# Mutational analysis of a helical minibinder against an Hsp20-family protein

## The starting design

The target was an Hsp20/alpha crystallin family protein from *Thermosphaera aggregans*; members of this family are small heat shock proteins, many of which act as chaperones.

Target sequence: MSFHDVFDRIRKRMRDLMEEFEAEIEEELTQTYSGVIQPLYTVTEYPDRYEVVLDLPYGDLNALSVKISDSTLKIECDLVKEIKFEKWSIHRNVSFKRYKVELKIPFDADISGAVITRDPKKHFIKVVFPKKK

The binder was a minibinder of 88 residues, and its helices 1 and 4 supplied the contacts.

Starting binder sequence: SLAQSLAIRALRKQLFGFIEKIMLAQMRGESADAYIAEAHSLIEQIGRIMGITQEQVDRLKDAVRRGDHDRFLDLLQQYLREYHRRQQ

Co-folded model of the target and the binder:
């Protein structure tokens, strides 16, 4: 067996070994990069209440999850379809599947009086917390 | 973690480059000592990230030093499979 034959065989083994774990790395990348984006939101304090407005373009408001527990407002919303942002860079291959955000609720907010309003035409939601007396 | 997996991938690519240089130097009758030292340093770095034992690291280094590239690749493949299994 010539040196050239041995060299090519070892190079092939090295190439095969490099390729063997690419699927595992892609799976780890997928798990780490869940396609989750934080929505744009604005929190406004008034004398008698807090208003949280979240912009959810392309959000499926029929699959909206709003959870209020302890001192946390948790909002999740799947998108109606997967969206890719390729315009910013030819090397950026990022796709988004859902919105997710967790916000701390002020201690003086009345959780039991919270009101949730949806605007599917303008693609936003509003969560209003009255203040405790 | 993903950062560790990406680091191992990059270090493996560099290591394999030095394996090729070792083989070519030996075929040309030239000293491979500098390339072996570089390969050993890369093996130590990969070993620390994978969390393998010093004995396992030394087996990889010895295989490279002896020019037993098939043994080196068998061991490396085994240790990488164990590492990726633990990432589950």
């Amino acid at each position: 067996m010539s040196f050239h034959d041995v060299f090519d065989r070892i190079r092939k083994r090295m190439r095969d070994l490099m390729e063997e774990f690419e699927a595992e790395i892609e799976e780890e990348l997928t798990q780490t990069y869940s396609g989750v984006i934080q929505p744009l939101y604005t929190v406004t304090e008034y004398p008698d209440r807090y208003e949280v407005v979240l912009d959810l373009p392309y959000g499926d408001l029929n699959a909206l999850s709003v959870k209020i527990s302890d001192s946390t407002l948790k909002i999740e919303c799947d998108l109606v379809k997967e969206i890719k942002f390729e315009k910013w860079s030819i090397h950026r291959n990022v796709s988004f599947k859902r919105y997710k955000v967790e916000l701390k609720i002020p201690f003086d907010a009345d959780i039991s009086g919270a009101v949730i309003t949806r605007d599917p035409k303008k693609h936003f939601i509003k969560v209003v917390f009255p203040k405790k007396k | 973690s993903l950062a560790q997996s990406l680091a191992i991938r990059a270090l493996r690519k560099q290591l394999f480059g030095f394996i090729e240089k070792i083989m070519l130097a030996q075929m040309r009758g030239e000293s491979a000592d500098a390339y072996i030292a570089e390969a050993h340093s890369l093996i130590e770095q990969i070993g620390r990230i994978m969390g393998i034992t010093q004995e396992q690291v030394d087996r990889l280094k010895d295989a490279v030093r002896r020019g037993d590239h098939d043994r080196f690749l068998d061991l490396l493949q085994q240790y990488l499979r164990e590492y990726h299994r633990r990432q589950q």

All structures and outcomes described here were computed, not measured in the laboratory.

The design lay mainly along the target's N-terminal helical region. At one end of binder helix 1, L2 rested against the target's E28, L29 and T32. Further along, F16 met M14, L17 and M18 of the target, and M23, L24 and M27 reached the phenylalanines F3 and F7. Binder helix 4 ran alongside, with L73, L76 and L80 on nonpolar target residues. Charge pairs framed these contacts: the binder's R9 with the target's E22, its E20 with R11, its D70 and D74 with R13, and its R81 with E20.

## F16→M, E20→S and H84→V

This mutant changed two residues in helix 1 and one in helix 4. In the parent sequence, F16 lay against the target's M14, L17 and M18. The binder's E20 formed a salt bridge with R11 and also touched F7 and M14, while H84 sat against F21 and E24.

Computed F16→M, E20→S and H84→V against the parent sequence: strongly negative for predicted binding. The parent sequence was retained. The mutant had no dependable predicted placement, so its new contacts could not be read. A likely contributor was serine's inability to replace the negative charge of glutamate opposite the target's R11, although the three mutations were not separated.

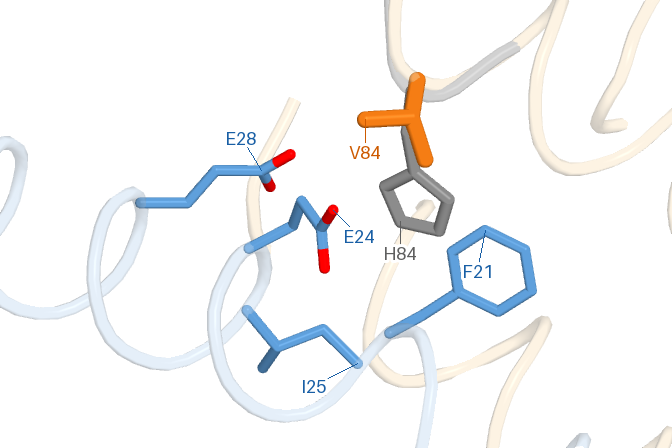
Close-up of H84→V, with the old side chain in gray, the new one in orange and target residues F21, E24, I25 and E28 in blue; the mutant is laid onto the earlier design's pose. Each close-up shows one of several predicted models, with close polar atoms joined by dashes; only those that persist from model to model count as bonds in the text.

## S41→D, H69→F and Q77→R

S41, in helix 2, had no steady contact with the target. In helix 4, H69 lay against the target's I10, and Q77 touched L17 while hydrogen bonding to the target's E20.

If these mutations were applied to the binder, predicted binding would stay about flat, and the parent sequence was kept. D41 remained away from the target and F69 still covered I10. R77 kept contact with the target's L17 and E20 but came near the like-charged R13. The small net effect probably reflected how much of the original contact pattern survived.

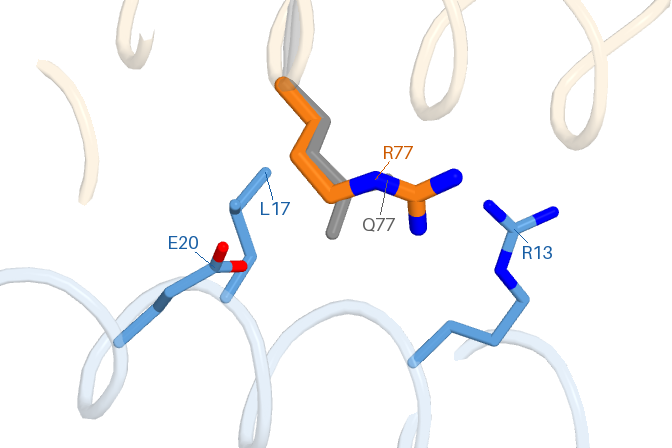
Close-up of Q77→R near target residues R13, L17 and E20, with the old binder laid onto the new pose.

## K13→H and Q77→K

Helix 1 residue K13 only grazed the target's M18. Q77, in helix 4, again began with its contact to L17 and its hydrogen bond to the target's E20.

The K13→H, Q77→K mutant was predicted to bind the target far worse, so the parent sequence stood. No reliable pose was available to show what either new side chain did. Positive charge at position 77 was not a sufficient explanation, because arginine there had just been tolerated; the contacts left the cause open.

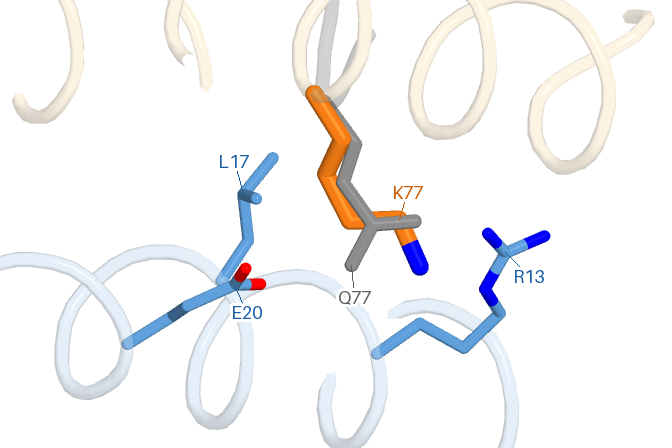
Close-up of Q77→K near target residues R13, L17 and E20, with the mutant laid onto the earlier design's pose.

## L2→Y, L73→Q and Q87→H

L2, near the start of helix 1, covered the target's E28, L29 and T32. L73, in helix 4, lay against I10, R13 and M14, and Q87, near the binder's C-terminus, made only slight contact with E28.

With L2→Y, L73→Q and Q87→H in place, the binder's engagement with the target was predicted to be severely impaired. The parent sequence was not replaced. The modelled complex was too uncertain to assign new contacts. One plausible reason was that Q73 put a polar side chain where leucine had met the nonpolar I10 and M14, but the other two mutations may have contributed.

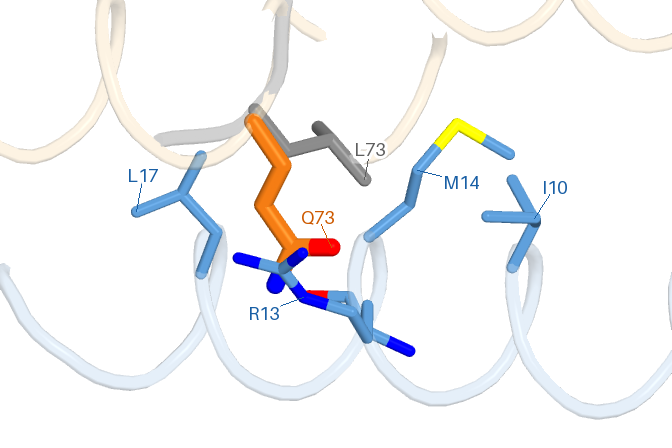
Close-up of L73→Q near target residues I10, R13, M14 and L17, with the mutant laid onto the earlier design's pose.

## L73→I, L76→F and R81→T

All three mutations fell in helix 4. L73 contacted the target's I10, R13 and M14; L76 contacted L17; and R81 formed a salt bridge with the target's E20 while lying against F21.

Computed L73→I, L76→F and R81→T against the parent sequence: strongly negative for predicted binding, leaving the parent sequence in place. I73 and F76 reached the same target residues as the leucines they replaced, whereas T81 had no steady contact. L2 also let go of the target's E28. The changed shapes of the two nonpolar side chains may have fitted less well, but the contact pattern could not show which mutation mattered most.

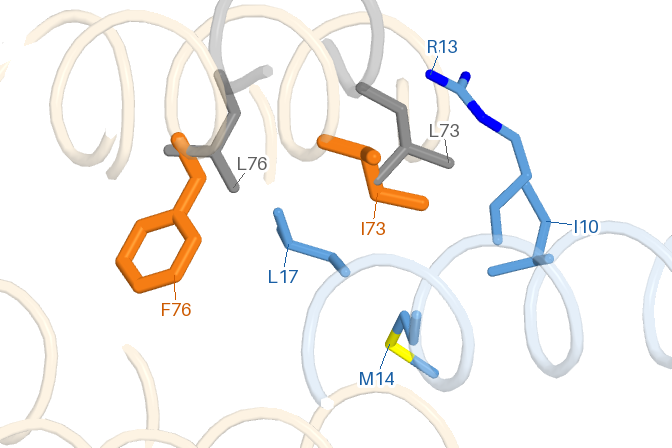
Close-up of L73→I and L76→F near target residues I10, R13, M14 and L17.

## L2→Q and L76→F

L2 again began against the target's E28, L29 and T32, and L76 against L17.

If L2→Q and L76→F were applied together, predicted binding would go down by a large margin; the parent sequence remained unchanged. Q2 kept only E28, while F76 still covered L17. Binder residues A3 and L6 picked up contacts with the target's I37 and with L29 and F85, respectively, without a predicted rescue. The likeliest weakness was the polar glutamine, which gave up leucine's nonpolar contact with L29, although F76 could also have contributed.

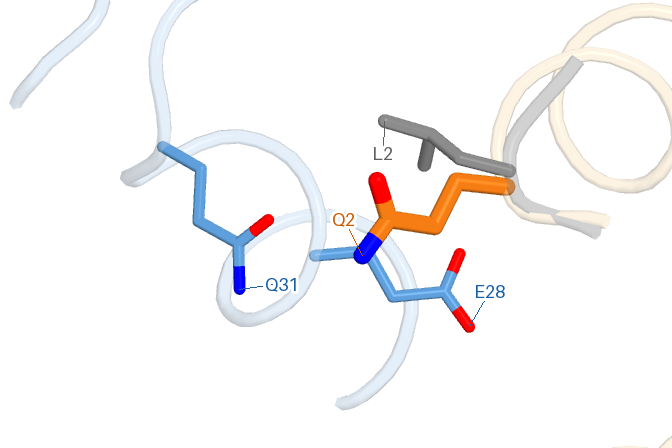
Close-up of L2→Q near target residues E28 and Q31, with the old binder laid onto the new pose.

## R9→Y, R12→M and I19→V

These mutations all lay in helix 1. R9 formed a salt bridge with the target's E22 and touched I25, R12 sat against M18, and I19 against M14.

The R9→Y, R12→M, I19→V mutant was predicted to bind the target better, and it became the new parent sequence. Y9 spread across the target's M18, F21, E22, I25, Y58 and F85 and hydrogen bonded to E22. M12 reached L17, M18 and F21, and V19 stayed on M14. The gain probably came from broader nonpolar contact along this face, but the mutations were not tested separately.

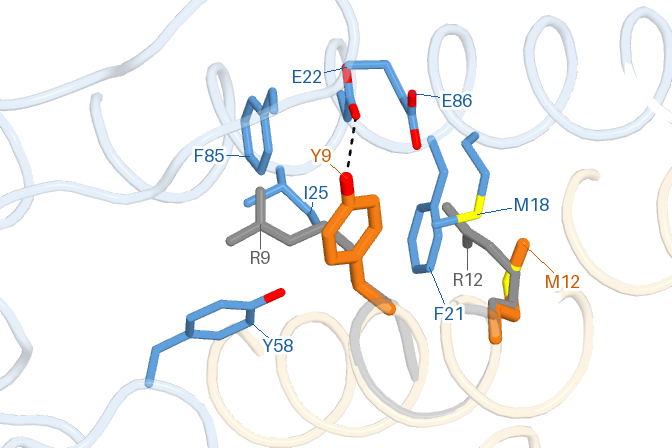
Close-up of R9→Y and R12→M near target residues M18, F21, E22, I25, Y58, F85 and E86, with the old binder laid onto the new pose.

## A10→I, E20→M and M23→Q

A10 grazed the target's P57 and Y58. The binder's E20 paired with R11 and lay against F7 and M14, and M23 sat among F3, V6, F7 and I10. All three binder residues were in helix 1.

With A10→I, E20→M and M23→Q, the binder's engagement with the target was predicted to be severely impaired, and the parent sequence was retained. I10 gained firm contact with the target's P57, Y58 and I83. M20 still touched F7, R11 and M14 but had no salt bridge, and Q23 no longer met F3 or V6. Losing both a charge pair and nonpolar contact probably outweighed the gain at position 10.

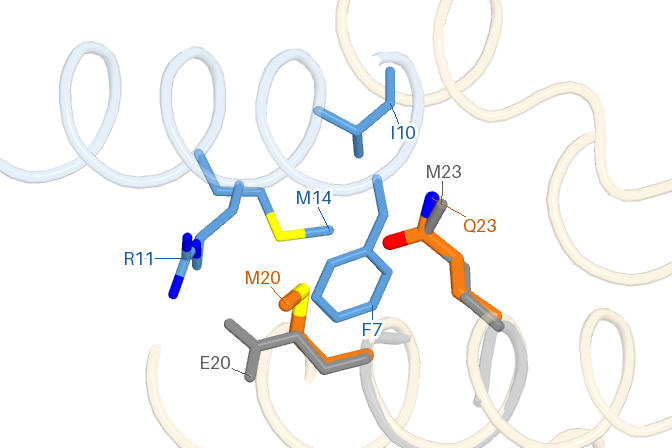
Close-up of E20→M and M23→Q near target residues F7, I10, R11 and M14, with the old binder laid onto the new pose.

## A3→Q and L24→M

A3 lay lightly near the target's I37, Q38, P39, L40 and Y99. L24 contacted F3 and F7 from farther along helix 1.

Computed A3→Q and L24→M against the parent sequence: negative for predicted binding, so neither mutation was carried forward. The Q3 side chain hydrogen bonded to the backbone of the target's Q38 and touched L40, while M24 kept both phenylalanines. Nearby, L2 exchanged its contact with the target's I37 for one with K97. The larger, polar Q3 may have disturbed this edge, though the contacts did not settle the matter.

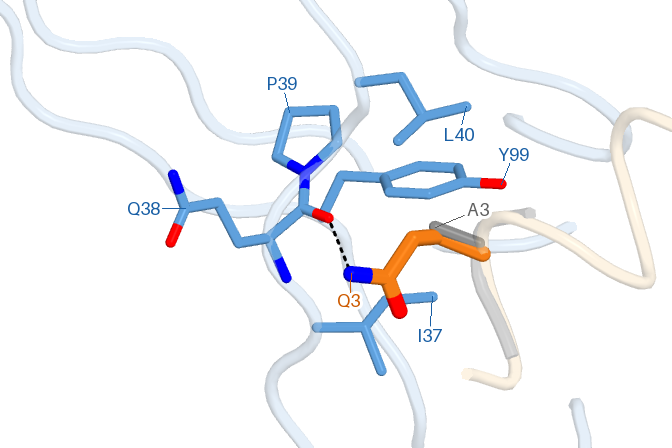
Close-up of A3→Q near target residues I37, Q38, P39, L40 and Y99.

## A10→P and Q77→R

A10 still made only light contact with the target's P57 and Y58. Q77 touched L17 and hydrogen bonded to the target's E20.

If A10→P and Q77→R were applied to the binder, predicted binding would go up, and this mutant became the parent sequence. The new contacts gave little reason for it: P10 only skimmed Y58, R77 met L17 but lay near the like-charged R13, and M12 gave up L17. The pair earned the improvement together, and its source remained unexplained.

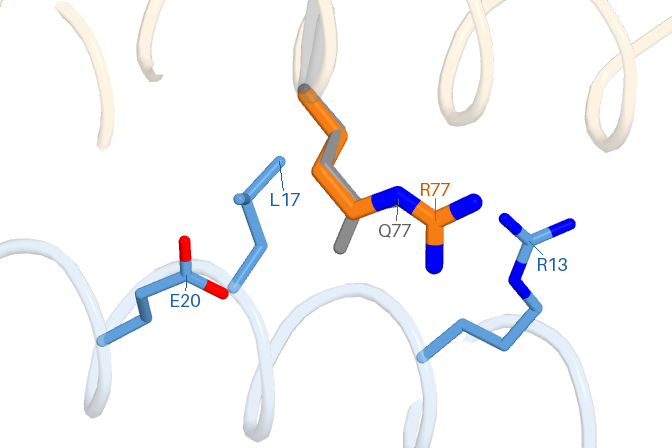
Close-up of Q77→R near target residues R13, L17 and E20.

## A3→V and H84→V

A3, near the start of helix 1, rested on the target's L40. H84, near the end of helix 4, lay against F21 and E24.

The A3→V, H84→V mutant was predicted to bind the target far worse, so the parent sequence was kept. V3 broadened its contact to the target's I37, P39 and L40, but V84 kept only E24, while Y83 moved onto F21. A likely drawback was the nonpolar valine at position 84 beside the acidic E24, although the contribution of V3 was not isolated.

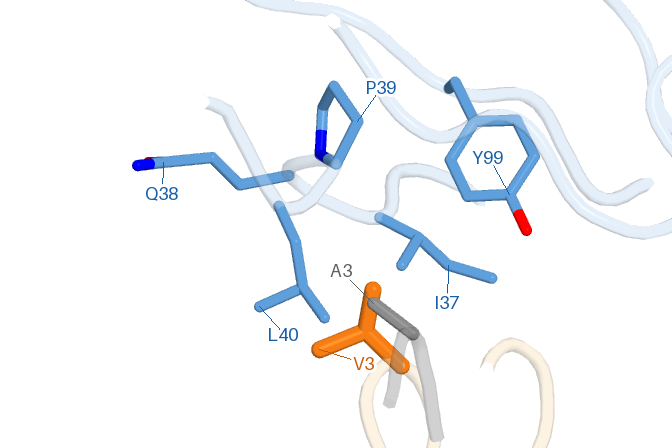
Close-up of A3→V near target residues I37, Q38, P39, L40 and Y99.

## K13→Q, Y83→R and H84→K

K13, in helix 1, lay against the target's M18. In helix 4, Y83 only brushed F21, and H84 contacted F21 and E24.

With K13→Q, Y83→R and H84→K, the binder's engagement with the target was predicted to be enhanced, and the mutant became the parent sequence. Q13 stayed on M18. R83 formed a salt bridge with the target's E24, and K84 formed one with E27 while touching E24. R77 also paired with the target's E20. Placing positive side chains beside this acidic stretch probably helped, although L80 lost F21 and L2 lost T32.

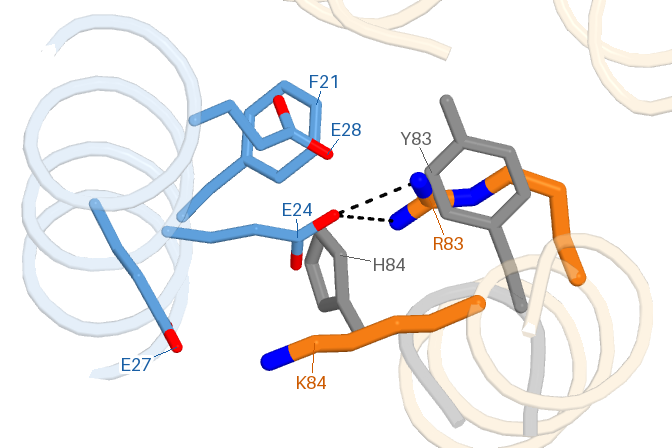
Close-up of H84→K and Y83→R near target residues F21, E24, E27 and E28.

## A3→S and K84→R

A3 contacted the target's P39 and L40. K84 lay against E24 and formed a salt bridge with E27.

Computed A3→S and K84→R against the parent sequence: about flat for predicted binding, and the parent sequence was not replaced. The S3 side chain added a hydrogen bond to the backbone of the target's Q38 while keeping P39 and L40. R84 reproduced both of lysine's contacts. Similar size at position 3 and the same charge at position 84 probably explained the small effect.

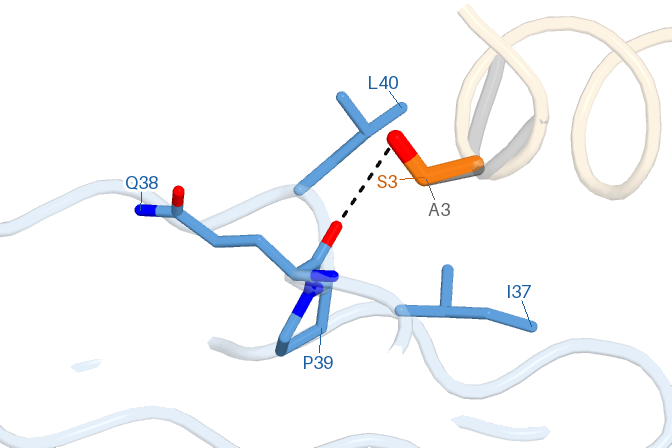
Close-up of A3→S near target residues I37, Q38, P39 and L40.

## A7→W and E20→F

A7 made slight contact with the target's L40 and P57. The binder's E20 formed its salt bridge with R11 and touched F7 and M14.

If A7→W and E20→F were applied, predicted binding would go down, and the parent sequence was retained. W7 contacted the target's D55 and P57. F20 kept F7, R11 and M14 but could not form a salt bridge. The binder's A3 also lost L40, M23 lost F3, and R77 traded its pairing with the target's E20 for proximity to R13. Loss of the negative charge at position 20 was a probable contributor, but bulky W7 could not be excluded.

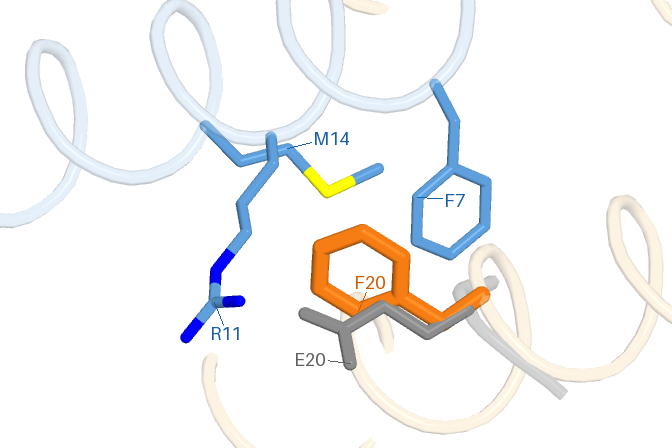
Close-up of E20→F near target residues F7, R11 and M14.

## A34→E and R48→K

Both residues were in helix 2, and neither had steady contact with the target.

The A34→E, R48→K mutant was predicted to bind the target about the same, so the parent sequence stood. E34 and K48 also stayed clear of the target. Elsewhere, R77 gave up its salt bridge with the target's E20 and came near R13. The flat result was consistent with both mutations lying outside the interface.

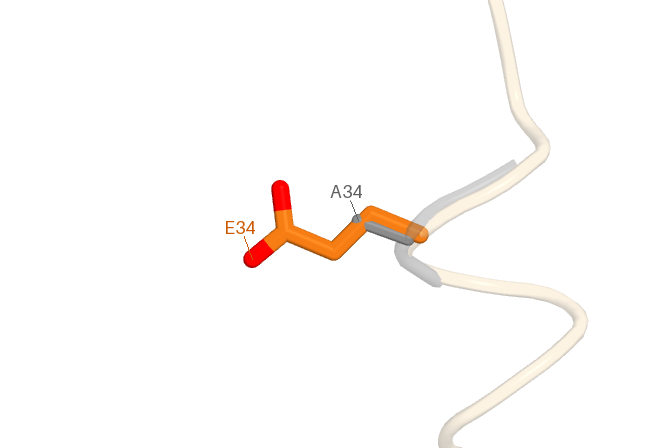
Close-up of A34→E, with no target residue close enough to be drawn.

## S5→T, Y9→R and H69→F

S5 touched the target's F21 and hydrogen bonded to E28. Y9 covered M18, F21, E22, I25 and F85 and hydrogen bonded to E22, while H69, in helix 4, lay on I10.

With S5→T, Y9→R and H69→F, the binder's engagement with the target was predicted to be largely preserved, without displacing the parent sequence. T5 kept its earlier contacts and added I25. R9 replaced tyrosine's hydrogen bond with a salt bridge to the target's E22 and retained much of the nonpolar contact. F69 remained on I10. Arginine's charge probably offset the loss of the aromatic ring at position 9.

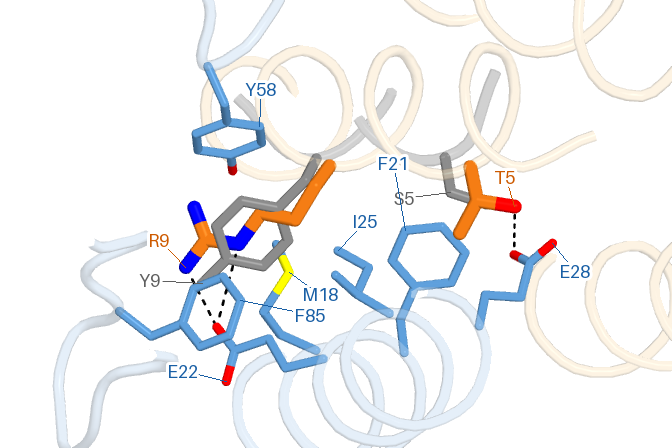
Close-up of Y9→R and S5→T near target residues M18, F21, E22, I25, E28, Y58 and F85.

## L6→E and Y9→F

L6 lay against the target's P57 and Y58. One helical turn onward, Y9 combined broad nonpolar contact with a hydrogen bond to E22.

Computed L6→E and Y9→F against the parent sequence: strongly negative for predicted binding, and the parent sequence was kept. E6 made only faint contact with the target's L29. F9 stayed on M18, F21, E22 and I25 but lost F85 and the hydrogen bond. The likely reason was a charged side chain replacing leucine in a nonpolar setting, with the missing tyrosine hydroxyl a possible further cost.

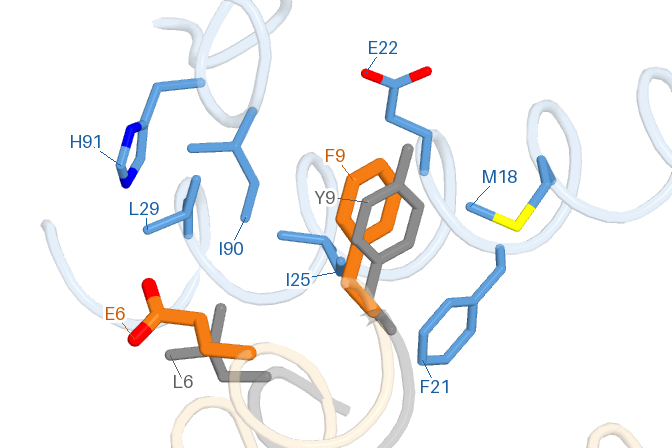
Close-up of Y9→F and L6→E near target residues M18, F21, E22, I25, L29, I90 and H91.

## Q13→K, L80→M and R81→D

Q13 touched the target's M18 from helix 1. In helix 4, L80 lay against L17, and R81 formed a salt bridge with the target's E20.

If Q13→K, L80→M and R81→D were applied to the binder, predicted binding would stay about flat, and the parent sequence was unchanged. K13 remained on M18, M80 shifted from L17 to F21, and D81 had no steady contact. K84 also lost its salt bridge with E27. The nonpolar contact kept by M80 may have helped to cushion these losses.

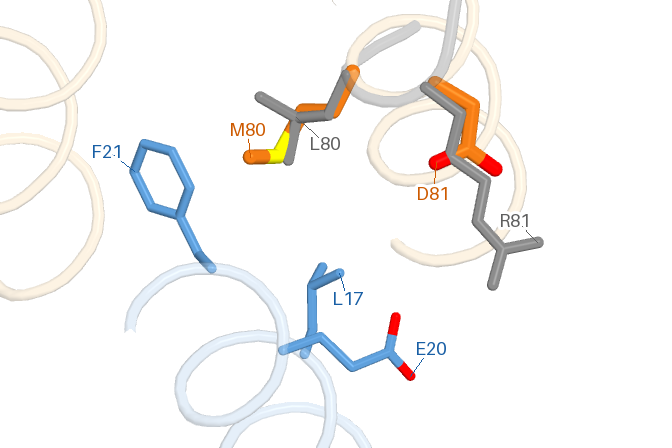
Close-up of L80→M and R81→D near target residues L17, E20 and F21.

## The final design

The overall best was the mutant that introduced K13→Q, Y83→R and H84→K on top of the earlier accepted mutations. Relative to the starting design, it carried R9→Y, R12→M, I19→V, A10→P, Q77→R and those three changes, and was predicted to bind far better.

Final binder sequence: SLAQSLAIYPLMQQLFGFVEKIMLAQMRGESADAYIAEAHSLIEQIGRIMGITQEQVDRLKDAVRRGDHDRFLDLLRQYLRERKRRQQ

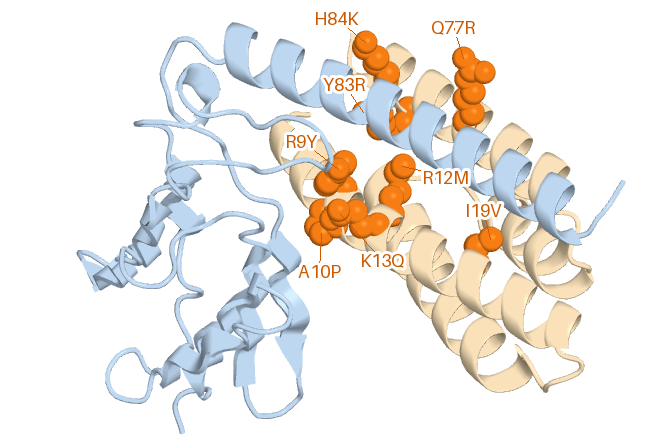
The whole final complex, with the target in pale blue, the binder in pale orange and the side chains that differ from the start shown as orange spheres.

## What this target wants from a binder

The predictions favored a nonpolar helix 1 laid along the target's N-terminal helical region. Leucine suited positions 2 and 6, and methionine suited position 23, where it met F3, V6, F7 and I10. Polar or charged replacements at these positions appeared only in mutants predicted to be much worse. Position 9 was more flexible: tyrosine and arginine both served, each able to engage the target's E22.

Charge was best matched to location. Glutamate at binder position 20 faced the target's R11, and every mutant that removed it was predicted to be worse, though always alongside other mutations. Near the end of helix 4, the target's E24 and E27 favored arginine at position 83 and lysine or arginine at position 84. Valine at 84 appeared twice, both times in strongly disfavored mutants. Not every salt bridge was essential, since the R81→D mutant held its predicted binding.

Size also needed care. Alanine or serine suited position 3, whereas the mutants with glutamine or valine there fared worse. Leucine was the safer choice at positions 73 and 76, where even nonpolar substitutes came with large predicted losses. Added contact was therefore no guarantee of improvement. Because most mutations were tested in groups, these preferences are best treated as guides for single-mutation tests, not as settled rules.